Side-chain chemistry at an antibody interface with a PglD domain protein

A protein surface that mixes charged, polar and nonpolar groups poses a chemical problem. A binder must replace the water it strips from carboxylates and backbone amides with hydrogen bonds of its own, while fitting closely against the hydrocarbon beside them. The loops considered here form such a surface on a PglD N-terminal domain-containing protein from Roseovarius, and the binder is an antibody Fv. All structures and outcomes are computed, so each judgement of binding is a model's prediction and not a measurement.

The target sequence is MYNRVCLFGAGGHGRVVAQQIIARWPAAKLCFGDTRKPCGIDVNGVPVTFAAAEHVKEGHLIVTIGDNVLRCRLQRAATASGVEMGYFIADPERFFALPPGGGSMILAGAIVTSNVRIGAGVIVNSGAIIEHDSDIGDFCHLAPGSILAGGTVLGPRVFVGAGARIINEAHIPGDTVIGAGSTVVSSIAQPGIYIGSPAKCIRLV

The starting antibody is VH: QVQLQQSGADLVRPGASVKLSCTASGFTITGLSMHWVKQRPEQGLEWIGRIFSGDGDTKYAPKFQDKATLTADTSSNTAYLQLSSLTSEDTAVYYCGRSGLLDSWGQGTTLTVSS VL: DIVMTQSQKLMSTSVGDRVSITCKASQIVHQFVAWYQQKPGQSPKPLIYLASRRHTGVPDRFTGSGSGTDFTLTINNVQSDDLADYFCLQVLISPYTFGAGTKLELK

Modelled complex:
């Protein structure tokens, strides 16, 4: 699809995304950027060639950093500098929605059903499921195996932990964190950290 | 393409019950909630409640808890609002709406309660 | 219950003007606010959802703004077809609650 893909962040998430891009497009021109890894080294066969997201002059950038706030800041700085954002869908046959916003990563095993809107810089991680008519705000992260039932609405930078489940039409404000394995059984009024089945607030943000 | 077709105007006596219908096309009502809204000229719009027809789960505004009953028939793709023990205060236009965002509305059903 | 207050019950305007209709929530509802247009004898028509997103088919002269408690529907370059009642709605927490409405009429 893209002539060149630049991944900013060569940590664990970046390596996962790189491997999935290579599996989907074996001939893809792929490189990493990272602040802590020197240029010239390889990370799983992918060279590190830049140190800042705003330095990408050609190709498409994806910020492969799991932290929502940092990913948001880096992508916004890059777009302000004129960098073109890409998106990645590992399994297009399981993706039934309109294209996600720039910077988004829809990883292997994820299922995204009809009439779903996905914003910019979103991570839909391995095996996550977004049911019909859901709306996912910018820079959310749906961790592996998480499930959003139909009509779910997430504000920006929401984190849904691994294996967490959210009931139909729950409305969740931005910056909320849902702990791994939790079950959200109603809309949430205040941003915070919610854990358990049913999920309860353990700290406000 | 999404359309909600409501039953026609109804004239009923005080103390009776009535059942209003809302038939959906362009989507299946089992996938999203169906909502009901009351409108009177001087009291504005009031949310009555909603139903998830897939499992029958309902929520009502407290004011309508003992007045309204929401049901659905998935085979006909139709949601129903039943109003009991009718009084003149129930004279209104009733709308059905789709989903927790109320992103599609029916045309409205006028109910008149008169002796 | 969350009270949605539209302090302007009636606004007079002229074709071509910019009009701002306000809605204030009694507690924080974040972005979970919708706006509707209603003309006499018609059902409410969705205009804006999630505070700032236009429904399909809504002209871009309609814009929504705000988050938290203070919300505004702005109509740029008012047309005669825009003369109607306008309602806000919060959809964060049951019971859903509407503003009392703002009527927009021609001077």
């Amino acid at each position: 699809m893209y002539n060149r893909v630049c991944l900013f962040g060569a940590g664990g998430h970046g390596r996962v995304v790189a491997q999935q891009i290579i599996a989907r497009w074996p001939a893809a021109k792929l490189c990493f950027g990272d602040t802590r890894k020197p240029c010239g080294i390889d990370v799983n066969g992918v060279p590190v060639t830049f140190a800042a997201a705003e330095h990408v002059k050609e190709g498409h950038l994806i910020v492969t950093i799991g932290d929502n706030v940092l990913r948001c800041r880096l992508q916004r700085a890059a777009t302000a500098s004129g960098v073109e954002m890409g998106y990645f869908i590992a399994d297009p046959e399981r993706f039934f929605a309109l294209p996600p916003g720039g910077g988004s990563m829809i990883l292997a095993g994820a299922i995204v059903t009809s009439n779903v809107r996905i914003g910019a810089g979103v991570i839909v991680n391995s095996g996550a499921i977004i049911e019909h008519d859901s709306d996912i705000g910018d820079f959310c992260h749906l961790a592996p195996g998480s499930i959003l039932a139909g009509g779910t609405v997430l504000g920006p930078r929401v984190f849904v932990g691994a294996g967490a489940r959210i009931i139909n039409e729950a409305h969740i404000p931005g910056d909320t964190v849902i702990g791994a394995g939790s079950t959200v059984v109603s809309s949430i009024a205040q941003p915070g950290i919610y854990i358990g089945s049913p999920a309860k607030c353990i700290r406000l943000v | 393409q999404v359309q909600l077709q409501q039953s026609g105007a109804d004239l009923v006596r005080p103390g009776a019950s009535v059942k209003l219908s809302c038939t959906a096309s362009g989507f299946t009502i089992t996938g999203l909630s169906m909502h009901w809204v009351k409108q009177r000229p001087e009291q504005g719009l009031e949310w009555i409640g909603r139903i998830f027809s897939g499992d029958g789960d309902t929520k009502y505004a407290p004011k309508f808890q003992d007045k309204a009953t929401l049901t659905a028939d998935t085979s006909s793709n139709t949601a129903y609002l039943q109003l009991s023990s009718l009084t003149s205060e129930d004279t209104a236009v009733y709308y059905c709406g789709r989903s927790g965002l109320l992103d599609s509305w029916g045309q409205g059903t006028t109910l008149t309660v008169s002796s | 219950d969350i009270v949605m207050t539209q302090s302007q019950k009636l606004m007079s305007t002229s074709v071509g003007d910019r009009v701002s209709i306000t809605c204030k929530a009694s507690q924080i509802v974040h972005q979970f606010v919708a706006w509707y247009q209603q003309k006499p004898g018609q059902s409410p028509k969705p205009l804006i959802y999630l505070a700032s997103r236009r429904h399909t088919g809504v002209p871009d002269r309609f814009t929504g703004s705000g988050s938290g408690t203070d919300f505004t529907l702005t109509i740029n370059n008012v047309q005669s077809d825009d003369l109607a009642d306008y309602f806000c709605l919060q959809v964060l927490i049951s019971p859903y609650t509407f503003g009392a409405g703002t009527k927009l009429e021609l001077k």

Numbering is sequential along each chain. Antibody residues are marked heavy or light, and unmarked residues belong to the target.

In the starting design, the first running best, heavy Ser33 and the backbone of heavy Gly100 hydrogen-bond to Glu169. Heavy Leu32 lies against His132 and Asp133, and the backbone of heavy Gly31 bonds to His132. Heavy Leu101, light Phe32 and light Leu50 gather around Val153. Light His30, Val91, Leu92 and Ile93 meet the stretch formed by His171, Pro173, Ala189 and Pro191, while light Arg53 forms a salt bridge with Asp135, close to the like charge of Arg117.

The first design combines heavy Ser99 to Leu with light Phe32 to Tyr, and it ranks far worse than the start. Heavy Ser99, in CDR-H3, only grazes Glu169, whereas light Phe32, in CDR-L1, rests on Val153, His171 and Ile172. The model cannot place the variant reliably. Either a bulkier residue in the heavy loop or a hydroxyl on a packed ring could be responsible, and neither mutation is kept.

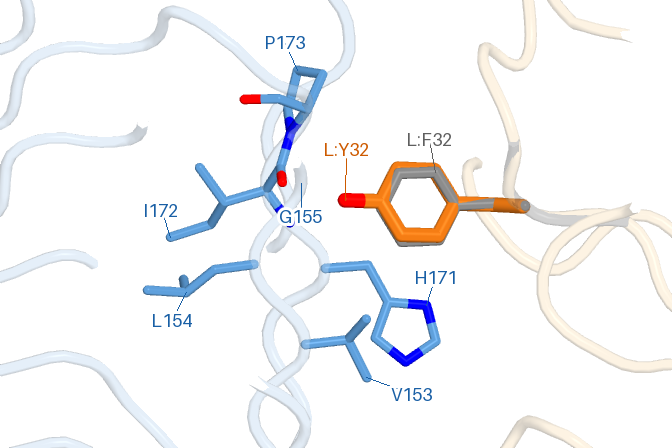
Light Phe32 to Tyr, placed on the earlier design's pose, with the old side chain in gray, the new in orange, and target residues including Val153, His171 and Ile172 in blue. Each close-up shows one of several predicted models, with close polar atoms joined by dashes; the text counts only contacts that most of the models share.

Mutating heavy Phe52 to Lys, in CDR-H2, is predicted to be beneficial. The phenyl ring lay against Asn168 and Glu169 but could offer them no conventional hydrogen bond. Lysine keeps the packing on Asn168 and bonds to both its side chain and its backbone, which suggests that a flexible donor suits this polar spot better than a ring. Elsewhere, light Leu50 gains contact with Asp135 and light Leu92 loosens from Ala189. This design becomes the running best.

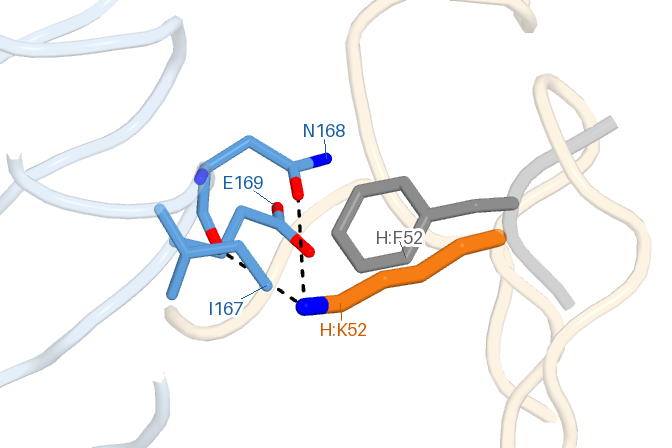
Heavy Phe52 to Lys, beside Ile167, Asn168 and Glu169.

Heavy Gly100 to Ser together with light Val91 to Ile is neutral in the prediction. The serine retains glycine's backbone bond to Glu169, packs against Glu169 and His171, and adds a hydrogen bond to His171. The isoleucine, in CDR-L3, reproduces valine's packing and backbone bond at His171, and light Leu92 returns to Ala189. The added contacts bring no net advantage, and the two mutations may be individually neutral or may offset each other. The running best is unchanged.

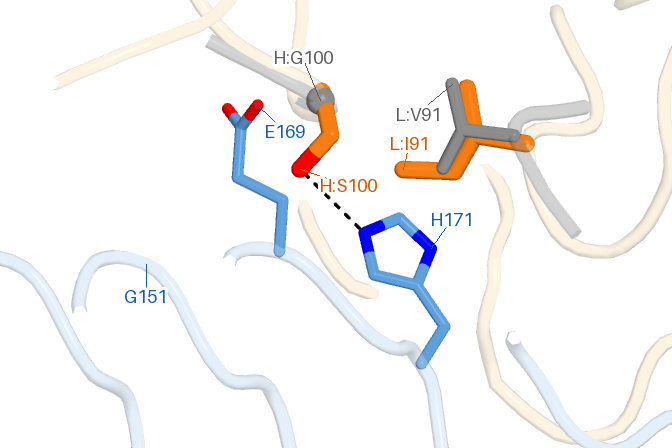
Heavy Gly100 to Ser and light Val91 to Ile, near Gly151, Glu169 and His171.

With light Leu92 to Ile, the design falls far behind in the prediction. In the running best this leucine only brushes His171, Ser187, Ile188 and Ala189, and the variant has no dependable pose. Such faint contacts do not explain the loss, although moving the branch next to the backbone might disturb CDR-L3.

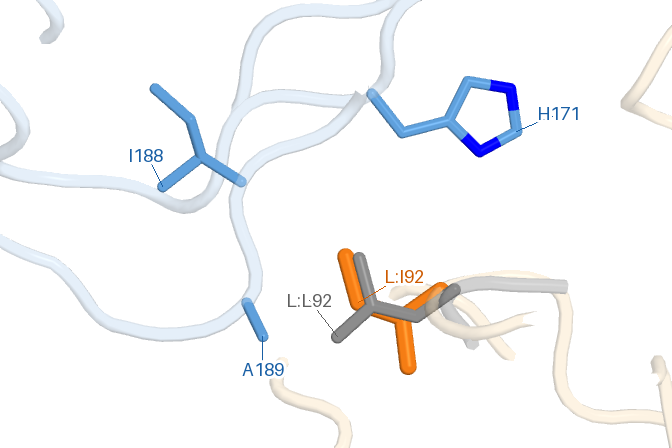
Light Leu92 to Ile, with His171, Ile188 and Ala189.

Heavy Ser99 to Lys is inferior to the running best by the score. Where serine scarcely reached Glu169, lysine extends to Asp133, packing against it and bonding to its backbone. Light Gln31 also gains contact with Pro156 and light Arg53 a salt bridge with Asp138, while light Leu50 leaves Asp135. These scattered changes suggest that the interface shifts to accommodate the lysine, at a cost the new contacts do not repay.

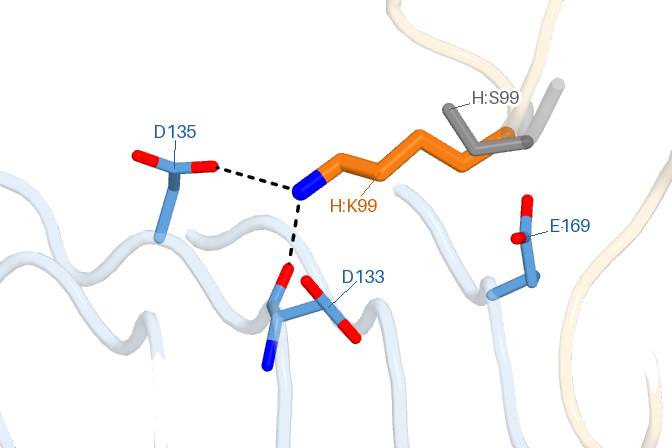
Heavy Ser99 to Lys, near Asp133, Asp135 and Glu169.

The smaller step of heavy Ser99 to Thr also ranks worse. Threonine touches Glu169 as faintly as serine does. The backbone of heavy Gly31 gains a bond to Asn168, but heavy Leu32 loses the packing on Glu169 that it has in the running best. Even an added methyl group appears enough to unsettle the neighbouring loop.

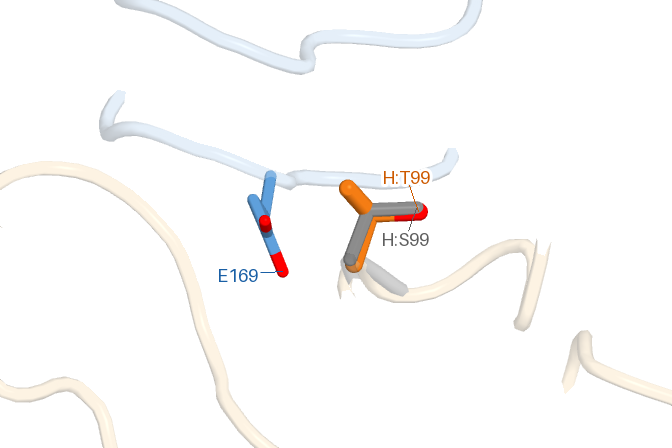
Heavy Ser99 to Thr, next to Glu169.

Light His30 to Met brings a large predicted loss. This CDR-L1 histidine lies against Pro173 and Pro191 and hydrogen-bonds to the backbone of Ala189. No reliable complex emerges for methionine, which has neither a flat ring to set against the prolines nor a side-chain donor, so both features may matter.

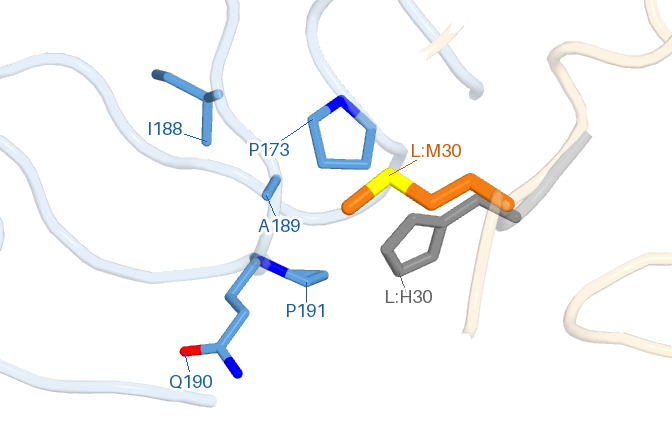
Light His30 to Met, placed on the earlier design's pose, with Pro173, Ala189 and Pro191.

Shortening light Val91 to Ala is predicted to be strongly deleterious. Valine packs on His171 and bonds to it through the backbone, and the variant's placement is uncertain. Alanine could in principle make the same backbone bond, so lost side-chain bulk is the likelier cause. That reading fits the earlier tolerance of isoleucine in a paired mutation.

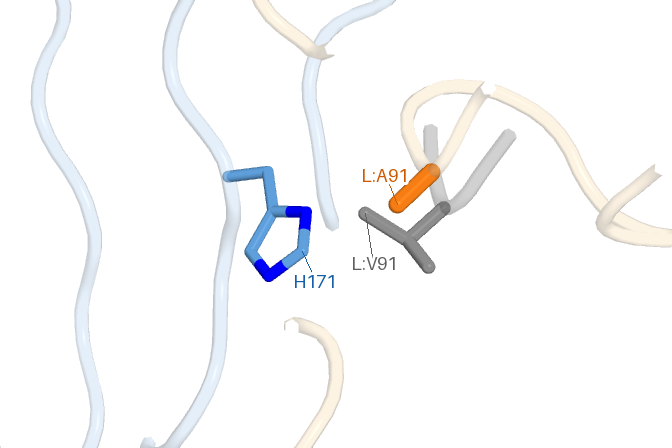
Light Val91 to Ala, beside His171.

The design carrying heavy Gly100 to His ranks far worse. Glycine brings the CDR-H3 backbone within bonding distance of Glu169, whereas the histidine variant cannot be positioned with confidence. Since serine was accommodated here, the ring is probably too large for the space between Glu169 and His171.

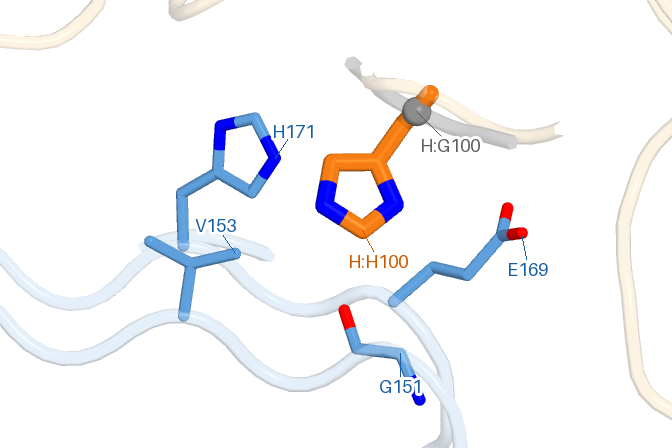
Heavy Gly100 to His, among Gly151, Val153, Glu169 and His171.

Heavy Ser99 to Pro comes out far behind the running best in the prediction. Serine's slight contact with Glu169 is little to lose, yet no convincing pose remains. Proline removes an amide hydrogen and restricts the backbone, which may distort the loop just where heavy Gly100 bonds to Glu169.

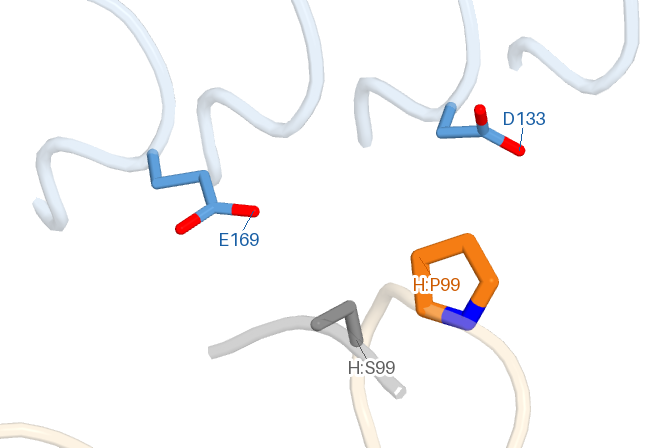
Heavy Ser99 to Pro, near Asp133 and Glu169.

Pairing heavy Gly100 to Phe with light His30 to Arg gives a design far inferior by the score. The glycine's bond to Glu169 and the histidine's contacts with Pro173, Pro191 and Ala189 give way to an unresolved arrangement. The effects cannot be separated, though each mutation alters a position where a single substitution has already fared badly.

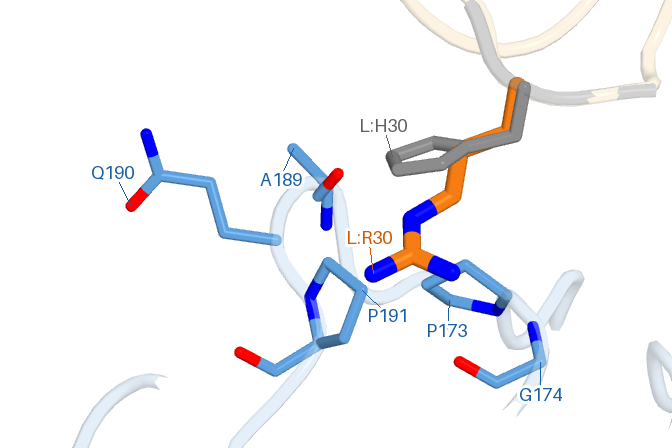
Light His30 to Arg, placed on the earlier design's pose, with Pro173, Ala189 and Pro191.

For heavy Leu32 to Glu, in CDR-H1, the predicted loss is large. Leucine sits against His132, Asp133 and Glu169, and the model finds no trustworthy pose for its replacement. A carboxylate here would probably be repelled by the acidic target residues and would be costly to strip of water.

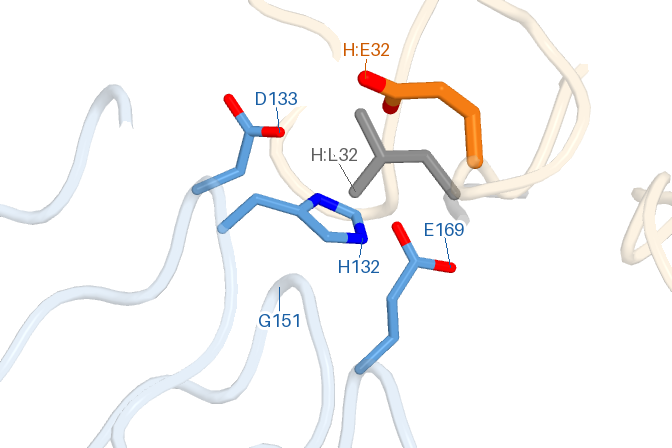
Heavy Leu32 to Glu, placed on the earlier design's pose, with His132, Asp133 and Glu169.

Heavy Leu101 to Ile ranks far worse than the running best. This CDR-H3 leucine packs on Val153, while the isoleucine variant has no well-defined placement. The two side chains share size and nonpolar character, so shape is the probable difference, affecting either the fit to Val153 or the loop's conformation.

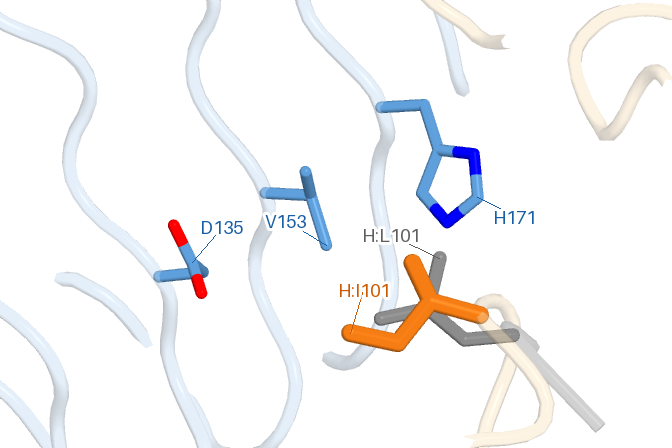
Heavy Leu101 to Ile, with Asp135, Val153 and His171.

The prediction for heavy Gly100 to Thr is strongly deleterious. Glycine's backbone bond to Glu169 can no longer be traced, because the complex is not modelled reliably. Threonine carries a hydroxyl as serine does, so its extra methyl branch may exceed the available room or strain the backbone.

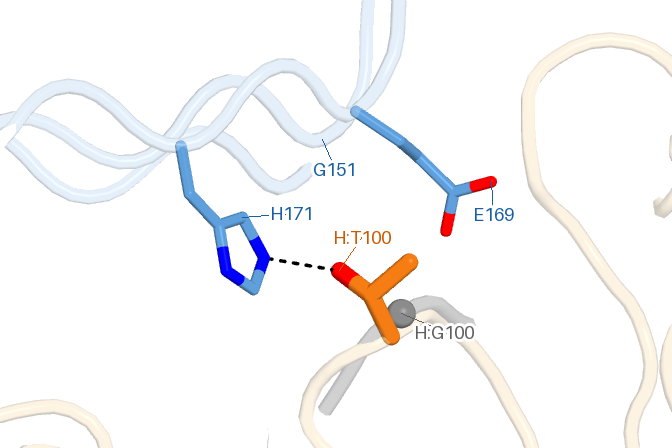
Heavy Gly100 to Thr, near Gly151, Glu169 and His171.

Heavy Gly31 to Ser combined with heavy Gly100 to Ser comes out ahead in the prediction and becomes the running best. Heavy Gly31 only skirted His132, Gly150 and Asn168, and its replacement keeps just a faint contact with His132. Heavy Ser100 again preserves the backbone bond to Glu169, packs on Glu169 and His171, and bonds to His171. Light Leu92 regains Ala189, while heavy Leu32 loses its packing on His132. The contacts make heavy Ser100 an attractive explanation, but it gave no gain when paired with light Ile91, and neither serine is tested alone.

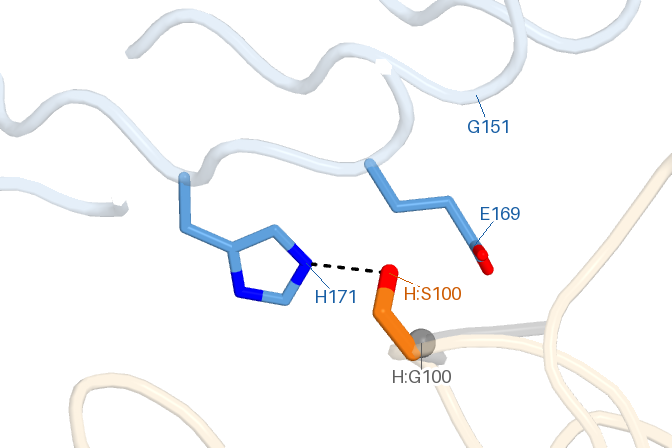
Heavy Gly100 to Ser, with Gly151, Glu169 and His171.

Light Val91 to Pro with light Leu92 to Tyr ranks far worse than this new running best. The original pair supplies packing and a backbone bond at His171, and packing at Ala189, whereas the variant yields no credible pose. Proline may bend CDR-L3 or tyrosine may crowd it, and their contributions cannot be told apart.

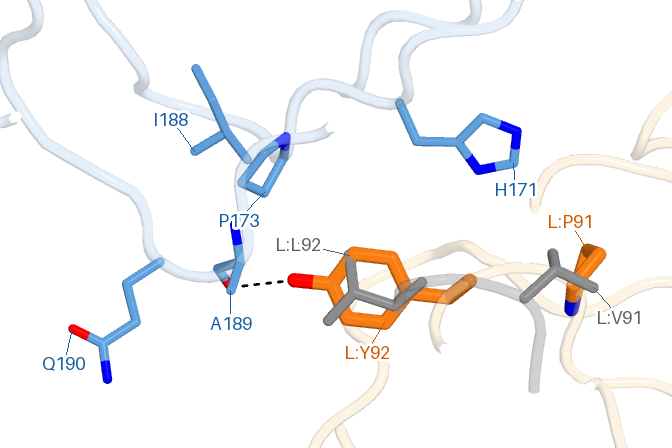
Light Val91 to Pro and light Leu92 to Tyr, near His171, Pro173, Ile188 and Ala189.

The best design overall therefore carries heavy Gly31 to Ser, heavy Phe52 to Lys and heavy Gly100 to Ser. It ranks far better than the start, and its interface is predicted with confidence.

Its sequence is VH: QVQLQQSGADLVRPGASVKLSCTASGFTITSLSMHWVKQRPEQGLEWIGRIKSGDGDTKYAPKFQDKATLTADTSSNTAYLQLSSLTSEDTAVYYCGRSSLLDSWGQGTTLTVSS VL: DIVMTQSQKLMSTSVGDRVSITCKASQIVHQFVAWYQQKPGQSPKPLIYLASRRHTGVPDRFTGSGSGTDFTLTINNVQSDDLADYFCLQVLISPYTFGAGTKLELK

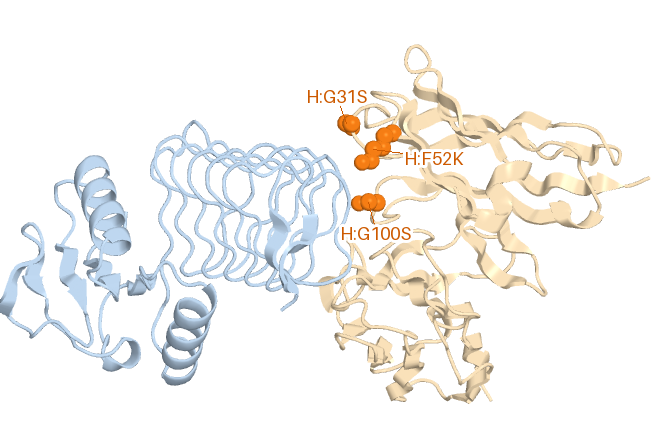
The whole final complex, with the target in pale blue, the antibody in pale orange and the side chains that differ from the start as orange spheres.

Against this target, the predictions favor hydrogen-bonding partners along Asn168, Glu169 and His171, supported by closely fitted packing. Heavy position 52 does better with lysine than phenylalanine against Asn168, the only gain traceable to a single mutation. Heavy Ser33 and the backbone at heavy position 100 hold Glu169. The latter position needs a small residue, glycine or serine, with serine also reaching His171 and accompanying heavy Ser31 in the best design. Heavy position 99 does best as serine despite its minimal contact.

For packing, the predictions favor leucine at heavy positions 32 and 101 and light position 92, a branched aliphatic residue at light position 91, and histidine at light position 30, between the target's prolines. Light Phe32 and Leu50 on Val153, light Ile93 on Ala189 and the light Arg53 salt bridge to Asp135 persist in the best design, though none is tested alone. The changes to avoid are a negative charge beside Asp133 and Glu169, bulky or branched residues at heavy positions 99 and 100, proline at heavy position 99, alanine at light position 91, and seemingly harmless swaps of isoleucine for leucine at heavy position 101 or light position 92.